The binder in this post, a 64-residue minibinder, lays two helices across a patch of loops on a pentapeptide repeat-containing protein from uncultured Akkermansia sp. That surface mixes aromatic and other hydrophobic side chains with charged and polar ones. Every structure and outcome here comes from computation, not from measurement.

The target, possibly one domain of the full protein: MWMNGEEGGVKANLWLNDLRGMDLSGMDLREVNLLQAFLNHANLRGANLSGVNLCDASLYGADLTGANLEGACLYRTDLTNANLSNANLRDANLTEADLTDAVTDGADFTNASLFGAIH

The starting binder: SAEEEEELFEVYNEIRDLVVGLMDAVDNSGLSEGEKEERKAVLRAAMSEVAAEVKERAKEIDAQ

Each mutant applies one or more swaps to the running best, initially this starting binder, and is compared with it.

## Mutant 1: E5T/K55I

Binder E5 grazes target R20 and N40, while K55 lies against target F38 and D56 and hydrogen-bonds to the backbone of D56, A57 and R76. The predicted effect on affinity is detrimental.

The mutant has no reliable pose. Isoleucine cannot make lysine's side-chain hydrogen bonds, a plausible cause, though E5T may contribute.

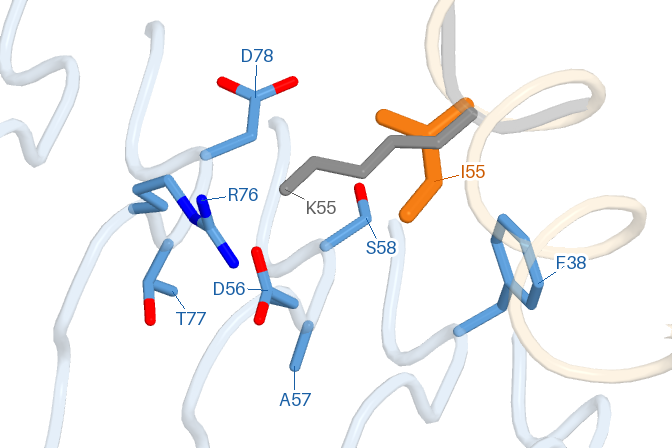
K55I, overlaid on the earlier pose near F38, D56, A57 and R76, with the old side chain gray, the new one orange and target residues blue. Only one of the repeated predictions is pictured each time, with dashes for its possible hydrogen bonds; the text counts only contacts that most of the models share.

## Mutant 2: V20M

V20, in the binder's first helix, has no lasting contact with the target. When V20M is applied, binding is expected to strengthen.

The methionine settles against target W15. Its longer, flexible side chain probably reaches an indole ring that valine cannot. This becomes the running best.

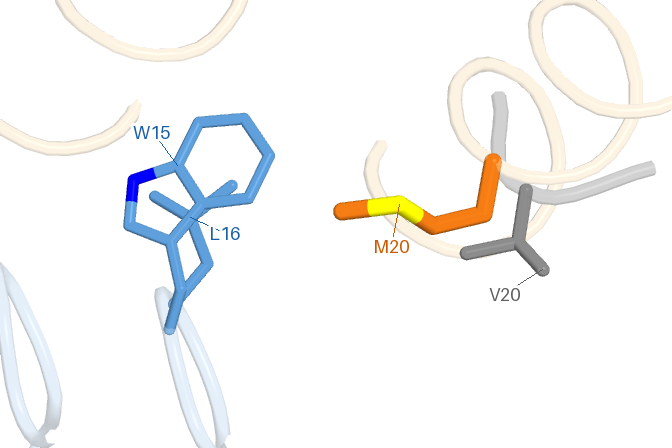
V20M beside target W15 and L16.

## Mutant 3: A52R/D62Y

In the second helix, A52 makes no regular target contact and D62 rests on target Y60. Once these swaps are introduced, the modelled interaction strengthens.

Y62 keeps the Y60 contact and hydrogen-bonds to target N40, while R52 finds no partner. Binder E5 gains a salt bridge to target R20, and K59 loses one to target D78. Tyrosine's ring and hydroxyl look like the explanation, although neither swap is tried alone. Both carry forward.

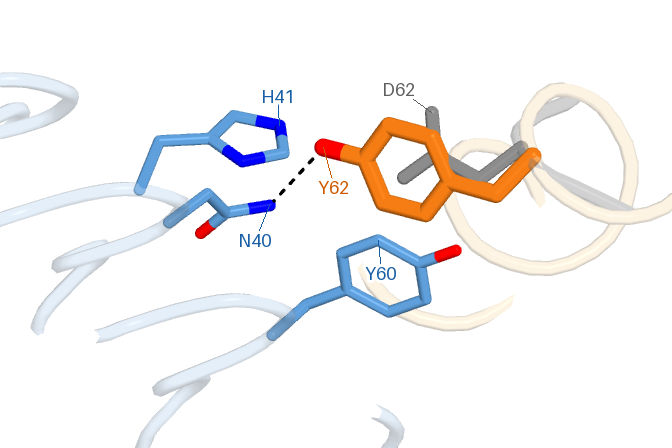
D62Y with target N40, H41 and Y60.

## Mutant 4: A25E/R44K/A63R

Binder R44 leans on target W15, while A25 and A63 have no steady partners there. Here the swaps raise predicted binding.

K44 still lies on W15, and E25 and R63 stay off the target, so the contacts do not explain the gain. All three join the running best.

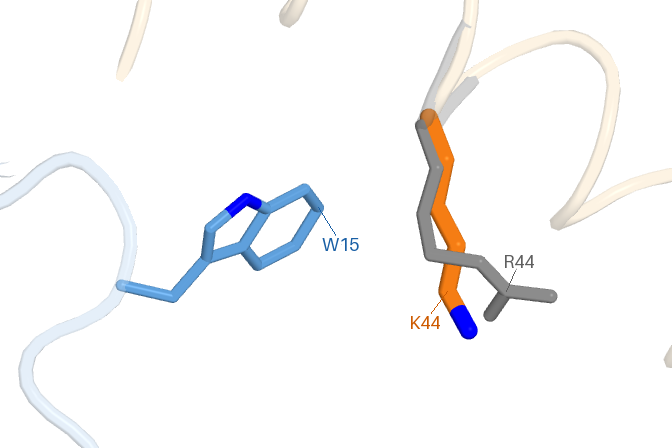
R44K next to target W15.

## Mutant 5: Y12W/K55I

Binder Y12 touches target F38 and hydrogen-bonds to the L16 backbone. K55 sits against target F38 and S58, bonding to the backbone of D56 and R76. With these swaps in place, the binder is predicted to bind far worse.

No dependable pose emerges, as in the earlier K55I mutant. That casts suspicion on isoleucine, but the bulkier tryptophan could also fit badly.

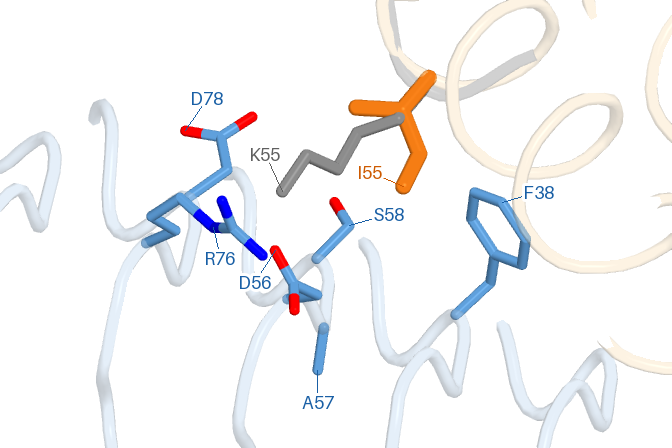
K55I overlaid on the earlier pose, near target F38, D56, S58 and R76.

## Mutant 6: M23L

Binder M23 only brushes target W15. The short version for M23L: likely no change in predicted binding.

Leucine makes no consistent contact, suggesting that this peripheral position contributes little. The running best keeps methionine.

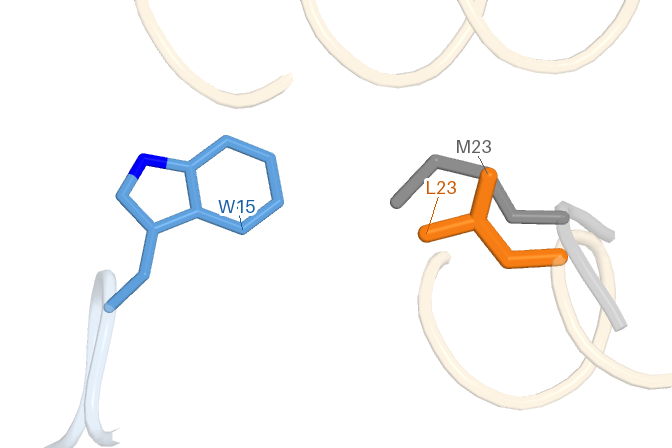
M23L near target W15.

## Mutant 7: A51L/Y62L

Binder A51 sits against target F38, and Y62 spans target N40 and Y60. The expected effect on affinity is strongly detrimental.

L51 touches target Q36 as well as F38, but binder S48 loses its backbone hydrogen bond to Q36. L62 keeps only Y60. Crowding at 51, the missing hydroxyl at 62, or both could be responsible.

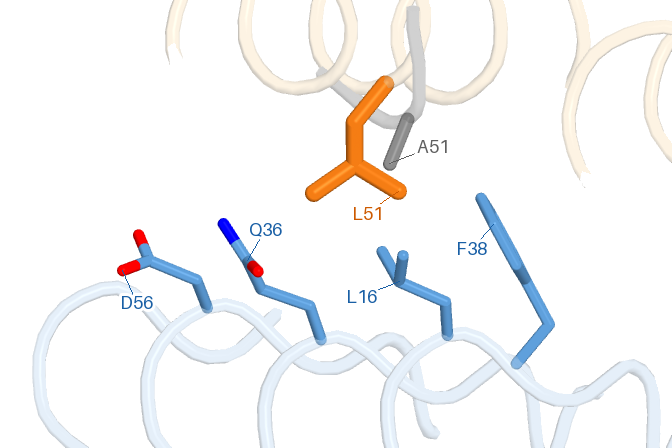
A51L among target L16, Q36, F38 and D56.

## Mutant 8: Y62R

Binder Y62 rests on target Y60 and hydrogen-bonds to N40. When Y62R is applied, predicted binding weakens.

Arginine stays on Y60 and forms a salt bridge with target D78, but the N40 bond goes, as does binder E5's bridge to target R20. The new charge pair apparently does not repay those losses.

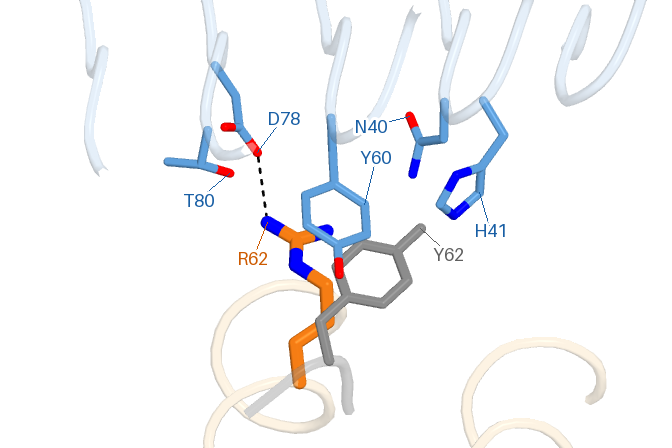
Y62R with target N40, Y60 and D78.

## Mutant 9: Y12V/R16I

Binder Y12 and R16 both hydrogen-bond to the backbone of target L16. Y12 also meets F38, while R16 lies along L16 and N17 and bonds to N17. Once these swaps are introduced, the modelled interaction weakens sharply.

The binder has no convincing placement. Short, branched hydrophobic side chains probably cannot replace long ones whose polar tips hold this loop.

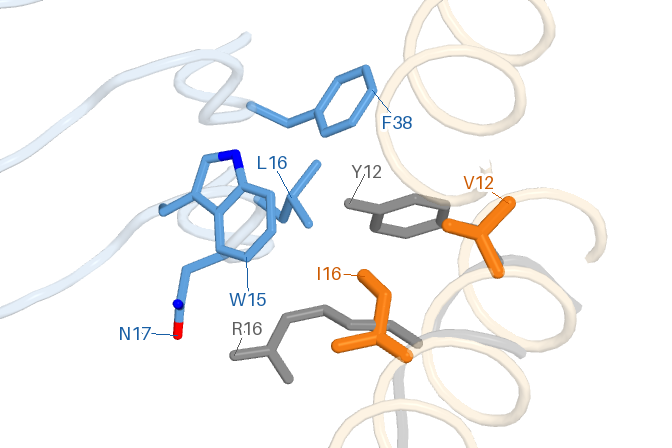
Y12V and R16I overlaid on the earlier pose, near target L16, N17 and F38.

## Mutant 10: Y12K/R39A/K44E

Binder Y12 contacts target L16 and F38, K44 lies on target W15, and R39 has no regular partner. Here the swaps lower predicted binding.

K12 and E44 preserve the old contacts, and A39 adds none. Nearby, binder R16 and M47 pick up target W15, A51 shifts from target F38 to Q36, N13 stops packing against target D18, and S48 loses its backbone bond to Q36. The fit seems to shift, with no single swap clearly responsible.

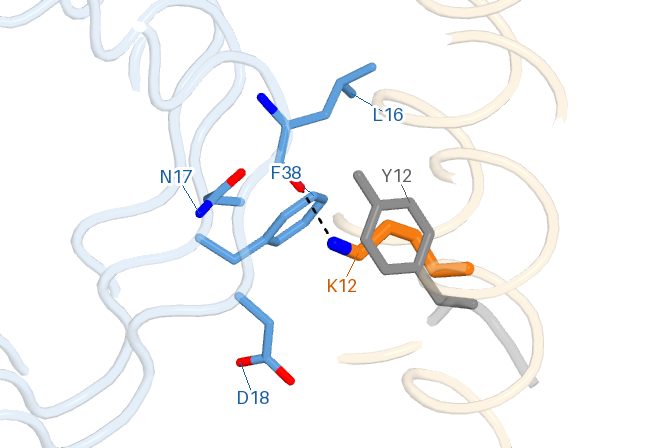
Y12K beside target L16, N17, D18 and F38.

## Mutant 11: F9Y/Y62L

Binder F9 nestles against target R20 and F38, while Y62 engages target N40 and Y60. With these swaps, the binder is expected to bind much worse.

Y9 keeps phenylalanine's partners. L62 again lacks the N40 bond, and binder E5's bridge to target R20 disappears. Y62L is a recurring suspect, though the extra hydroxyl at 9 may also cost something.

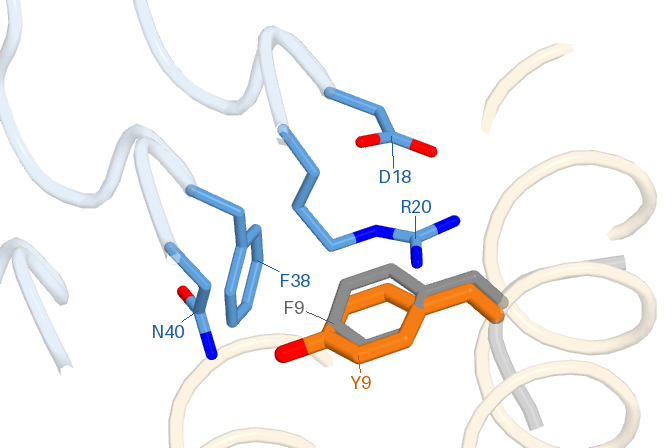
F9Y with target D18, R20, F38 and N40.

## Mutant 12: F9R/R16A/M47V

Binder F9 covers target R20 and F38, R16 holds target L16 and N17, and M47 also presses on L16. In short, predicted binding is far worse.

The pose becomes uncertain. Plausibly, the smaller side chains leave L16 uncovered, while R9 brings positive charge close to R20.

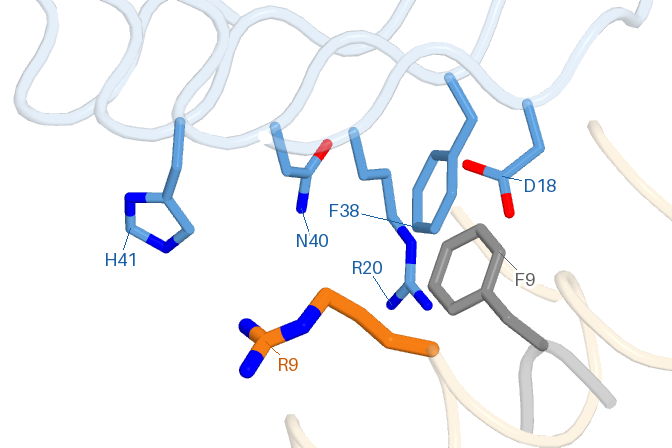
F9R near target D18, R20 and F38.

## Mutant 13: E5L/S48R/K59E

Binder E5 pairs with target R20, S48 hydrogen-bonds to target Q36, and K59 touches target D78 and forms a salt bridge with D98. The computed effect on affinity is severely detrimental.

No trustworthy pose remains. Leucine cannot form a salt bridge, arginine may crowd Q36, and glutamate would face acidic neighbors. Any of these could matter.

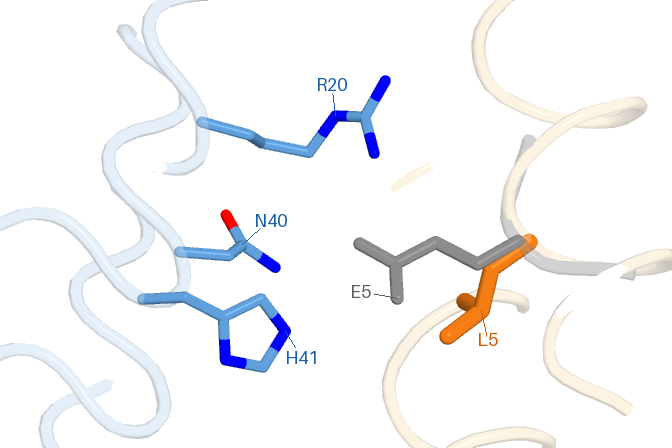
E5L overlaid on the earlier pose, near target R20, N40 and H41.

## Mutant 14: F9D/M47D

Binder F9 lies against target R20 and F38, and M47 against target L16. When these swaps are applied, binding is expected to weaken greatly.

The complex has no well-defined pose. Burying aspartates against F38 and L16 would be costly, probably more than any attraction to R20 could offset.

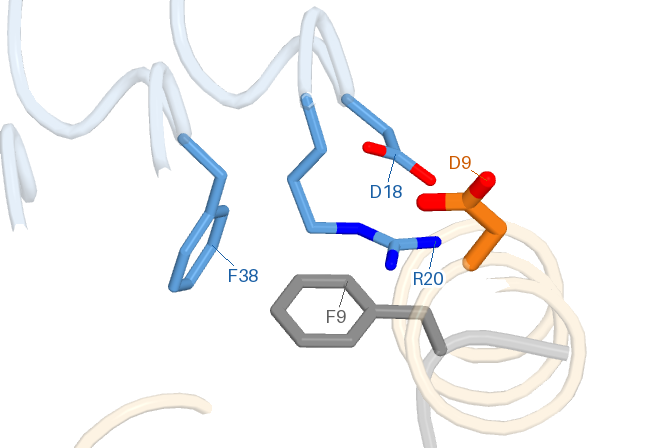
F9D overlaid on the earlier pose, near target D18, R20 and F38.

## Mutant 15: Y62Q

Binder Y62 offers its ring to target Y60 and a hydrogen bond to N40. Once Y62Q is introduced, the predicted interaction weakens.

Glutamine touches Y60 but misses N40. Polarity alone seems insufficient, and tyrosine's reach and rigidity probably matter too.

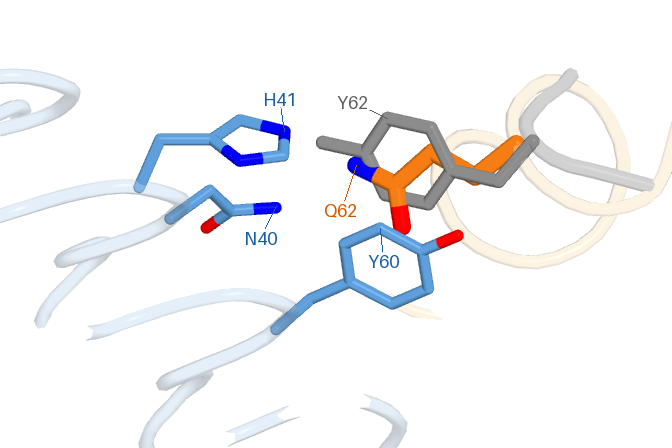
Y62Q with target N40, H41 and Y60.

## Mutant 16: F9S/Y12I/S48L

Binder F9 and Y12 share target F38 and also contact R20 and L16, respectively. S48 hydrogen-bonds to target Q36. Here the swaps lower predicted binding steeply.

The binder cannot be placed with confidence. Losing the rings around F38 is a likely cause, perhaps compounded by losing serine's hydroxyl.

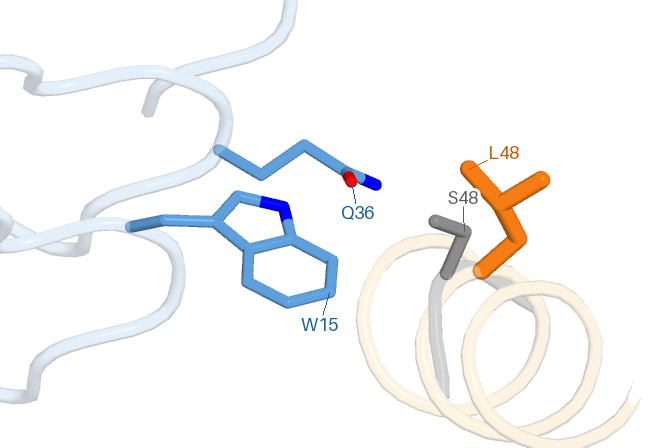
S48L overlaid on the earlier pose, near target W15 and Q36.

## Mutant 17: E6M/F9R/V54L

Binder E6 forms a salt bridge with target R20, F9 touches R20 and F38, and V54 also meets F38. With these swaps, the binder is predicted to bind far worse.

Again there is no reliable pose. Removing an acid and adding an arginine near R20 may turn attraction into repulsion. The role of V54L is unclear.

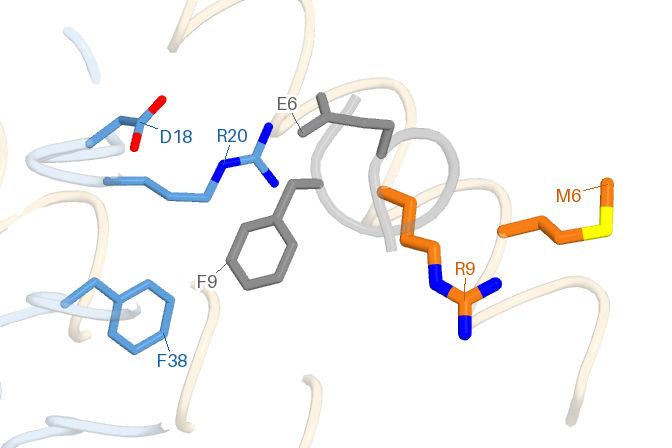
E6M and F9R overlaid on the earlier pose, near target D18, R20 and F38.

## Mutant 18: F9W/K55Q/Y62H

Binder F9 and K55 both touch target F38, K55 bonds to the backbone of target D56 and R76, and Y62 engages target N40 and Y60. The short version: much weaker predicted binding.

W9 keeps R20 and F38, while H62 keeps only Y60. Q55 trades the backbone bonds for bonds to target N40, S58 and D78, and K59 regains its D78 bridge. However, binder E5, S48 and V54 lose their R20 bridge, Q36 backbone bond and F38 contact, respectively. The new bonds apparently cannot compensate.

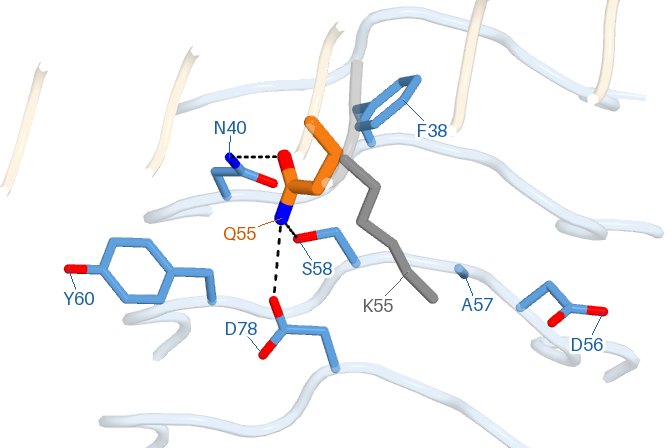
K55Q among target F38, N40, D56, S58 and D78.

## Mutant 19: E5F/A51Y

Binder E5 pairs with target R20, and A51 tucks against target F38. The predicted effect on affinity is strongly detrimental.

F5 finds no stable partner. Y51 touches target L16, Q36, F38 and D56 and bonds to the A37 and D56 backbone. Binder K55 gains a bridge to D56 but leaves S58, and S48 loses its backbone bond to Q36. As with leucine, bulk at 51 may disturb the helix's seating, though the lost R20 bridge could matter as much.

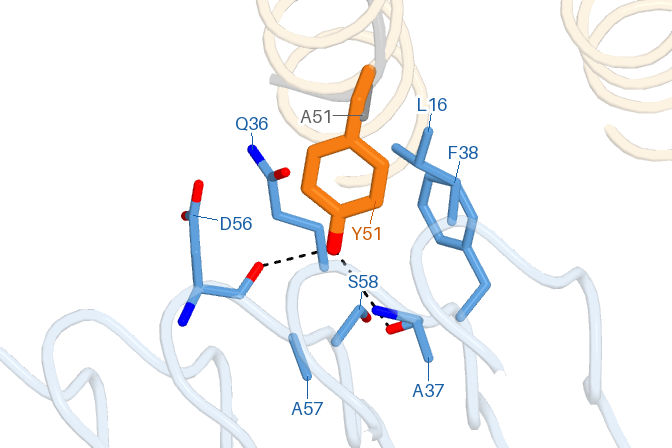
A51Y among target L16, Q36, A37, F38 and D56.

## What the target wants

The overall best is mutant 4, carrying V20M, A25E, R44K, A52R, D62Y and A63R. It has a confidently modelled interface and is predicted to bind far better than the start.

Its sequence: SAEEEEELFEVYNEIRDLVMGLMDEVDNSGLSEGEKEERKAVLKAAMSEVAREVKERAKEIYRQ

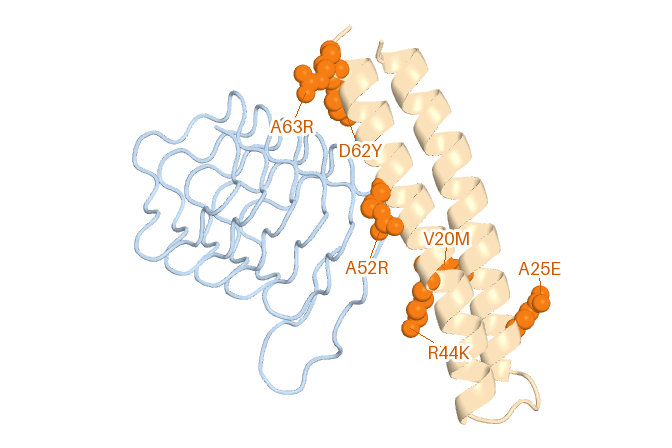
The final complex, with the target pale blue, the binder pale orange and side chains that differ from the start as orange spheres.

Single swaps give the clearest guidance. The predictions favor methionine over valine at binder position 20, reaching target W15, and tyrosine over arginine or glutamine at 62, spanning target Y60 and N40.

The rest is inferred from contacts and combined swaps. The predictions favor surrounding target F38 with the binder's aromatic F9 and Y12, small A51 and hydrophobic V54, while M47 covers target L16. They also favor keeping binder R16 and K55 for backbone hydrogen bonds, N13 for target D18 and S48 for target Q36. Charges are best kept complementary, with binder E5 and E6 facing target R20, and K59 facing target D78 and D98.

The changes to avoid, on this evidence, are charge at 9 or 47, bulk at 48 or 51, and hydrophobic replacements for the polar anchors. Extra contacts are a poor guide when they come at the expense of existing ones.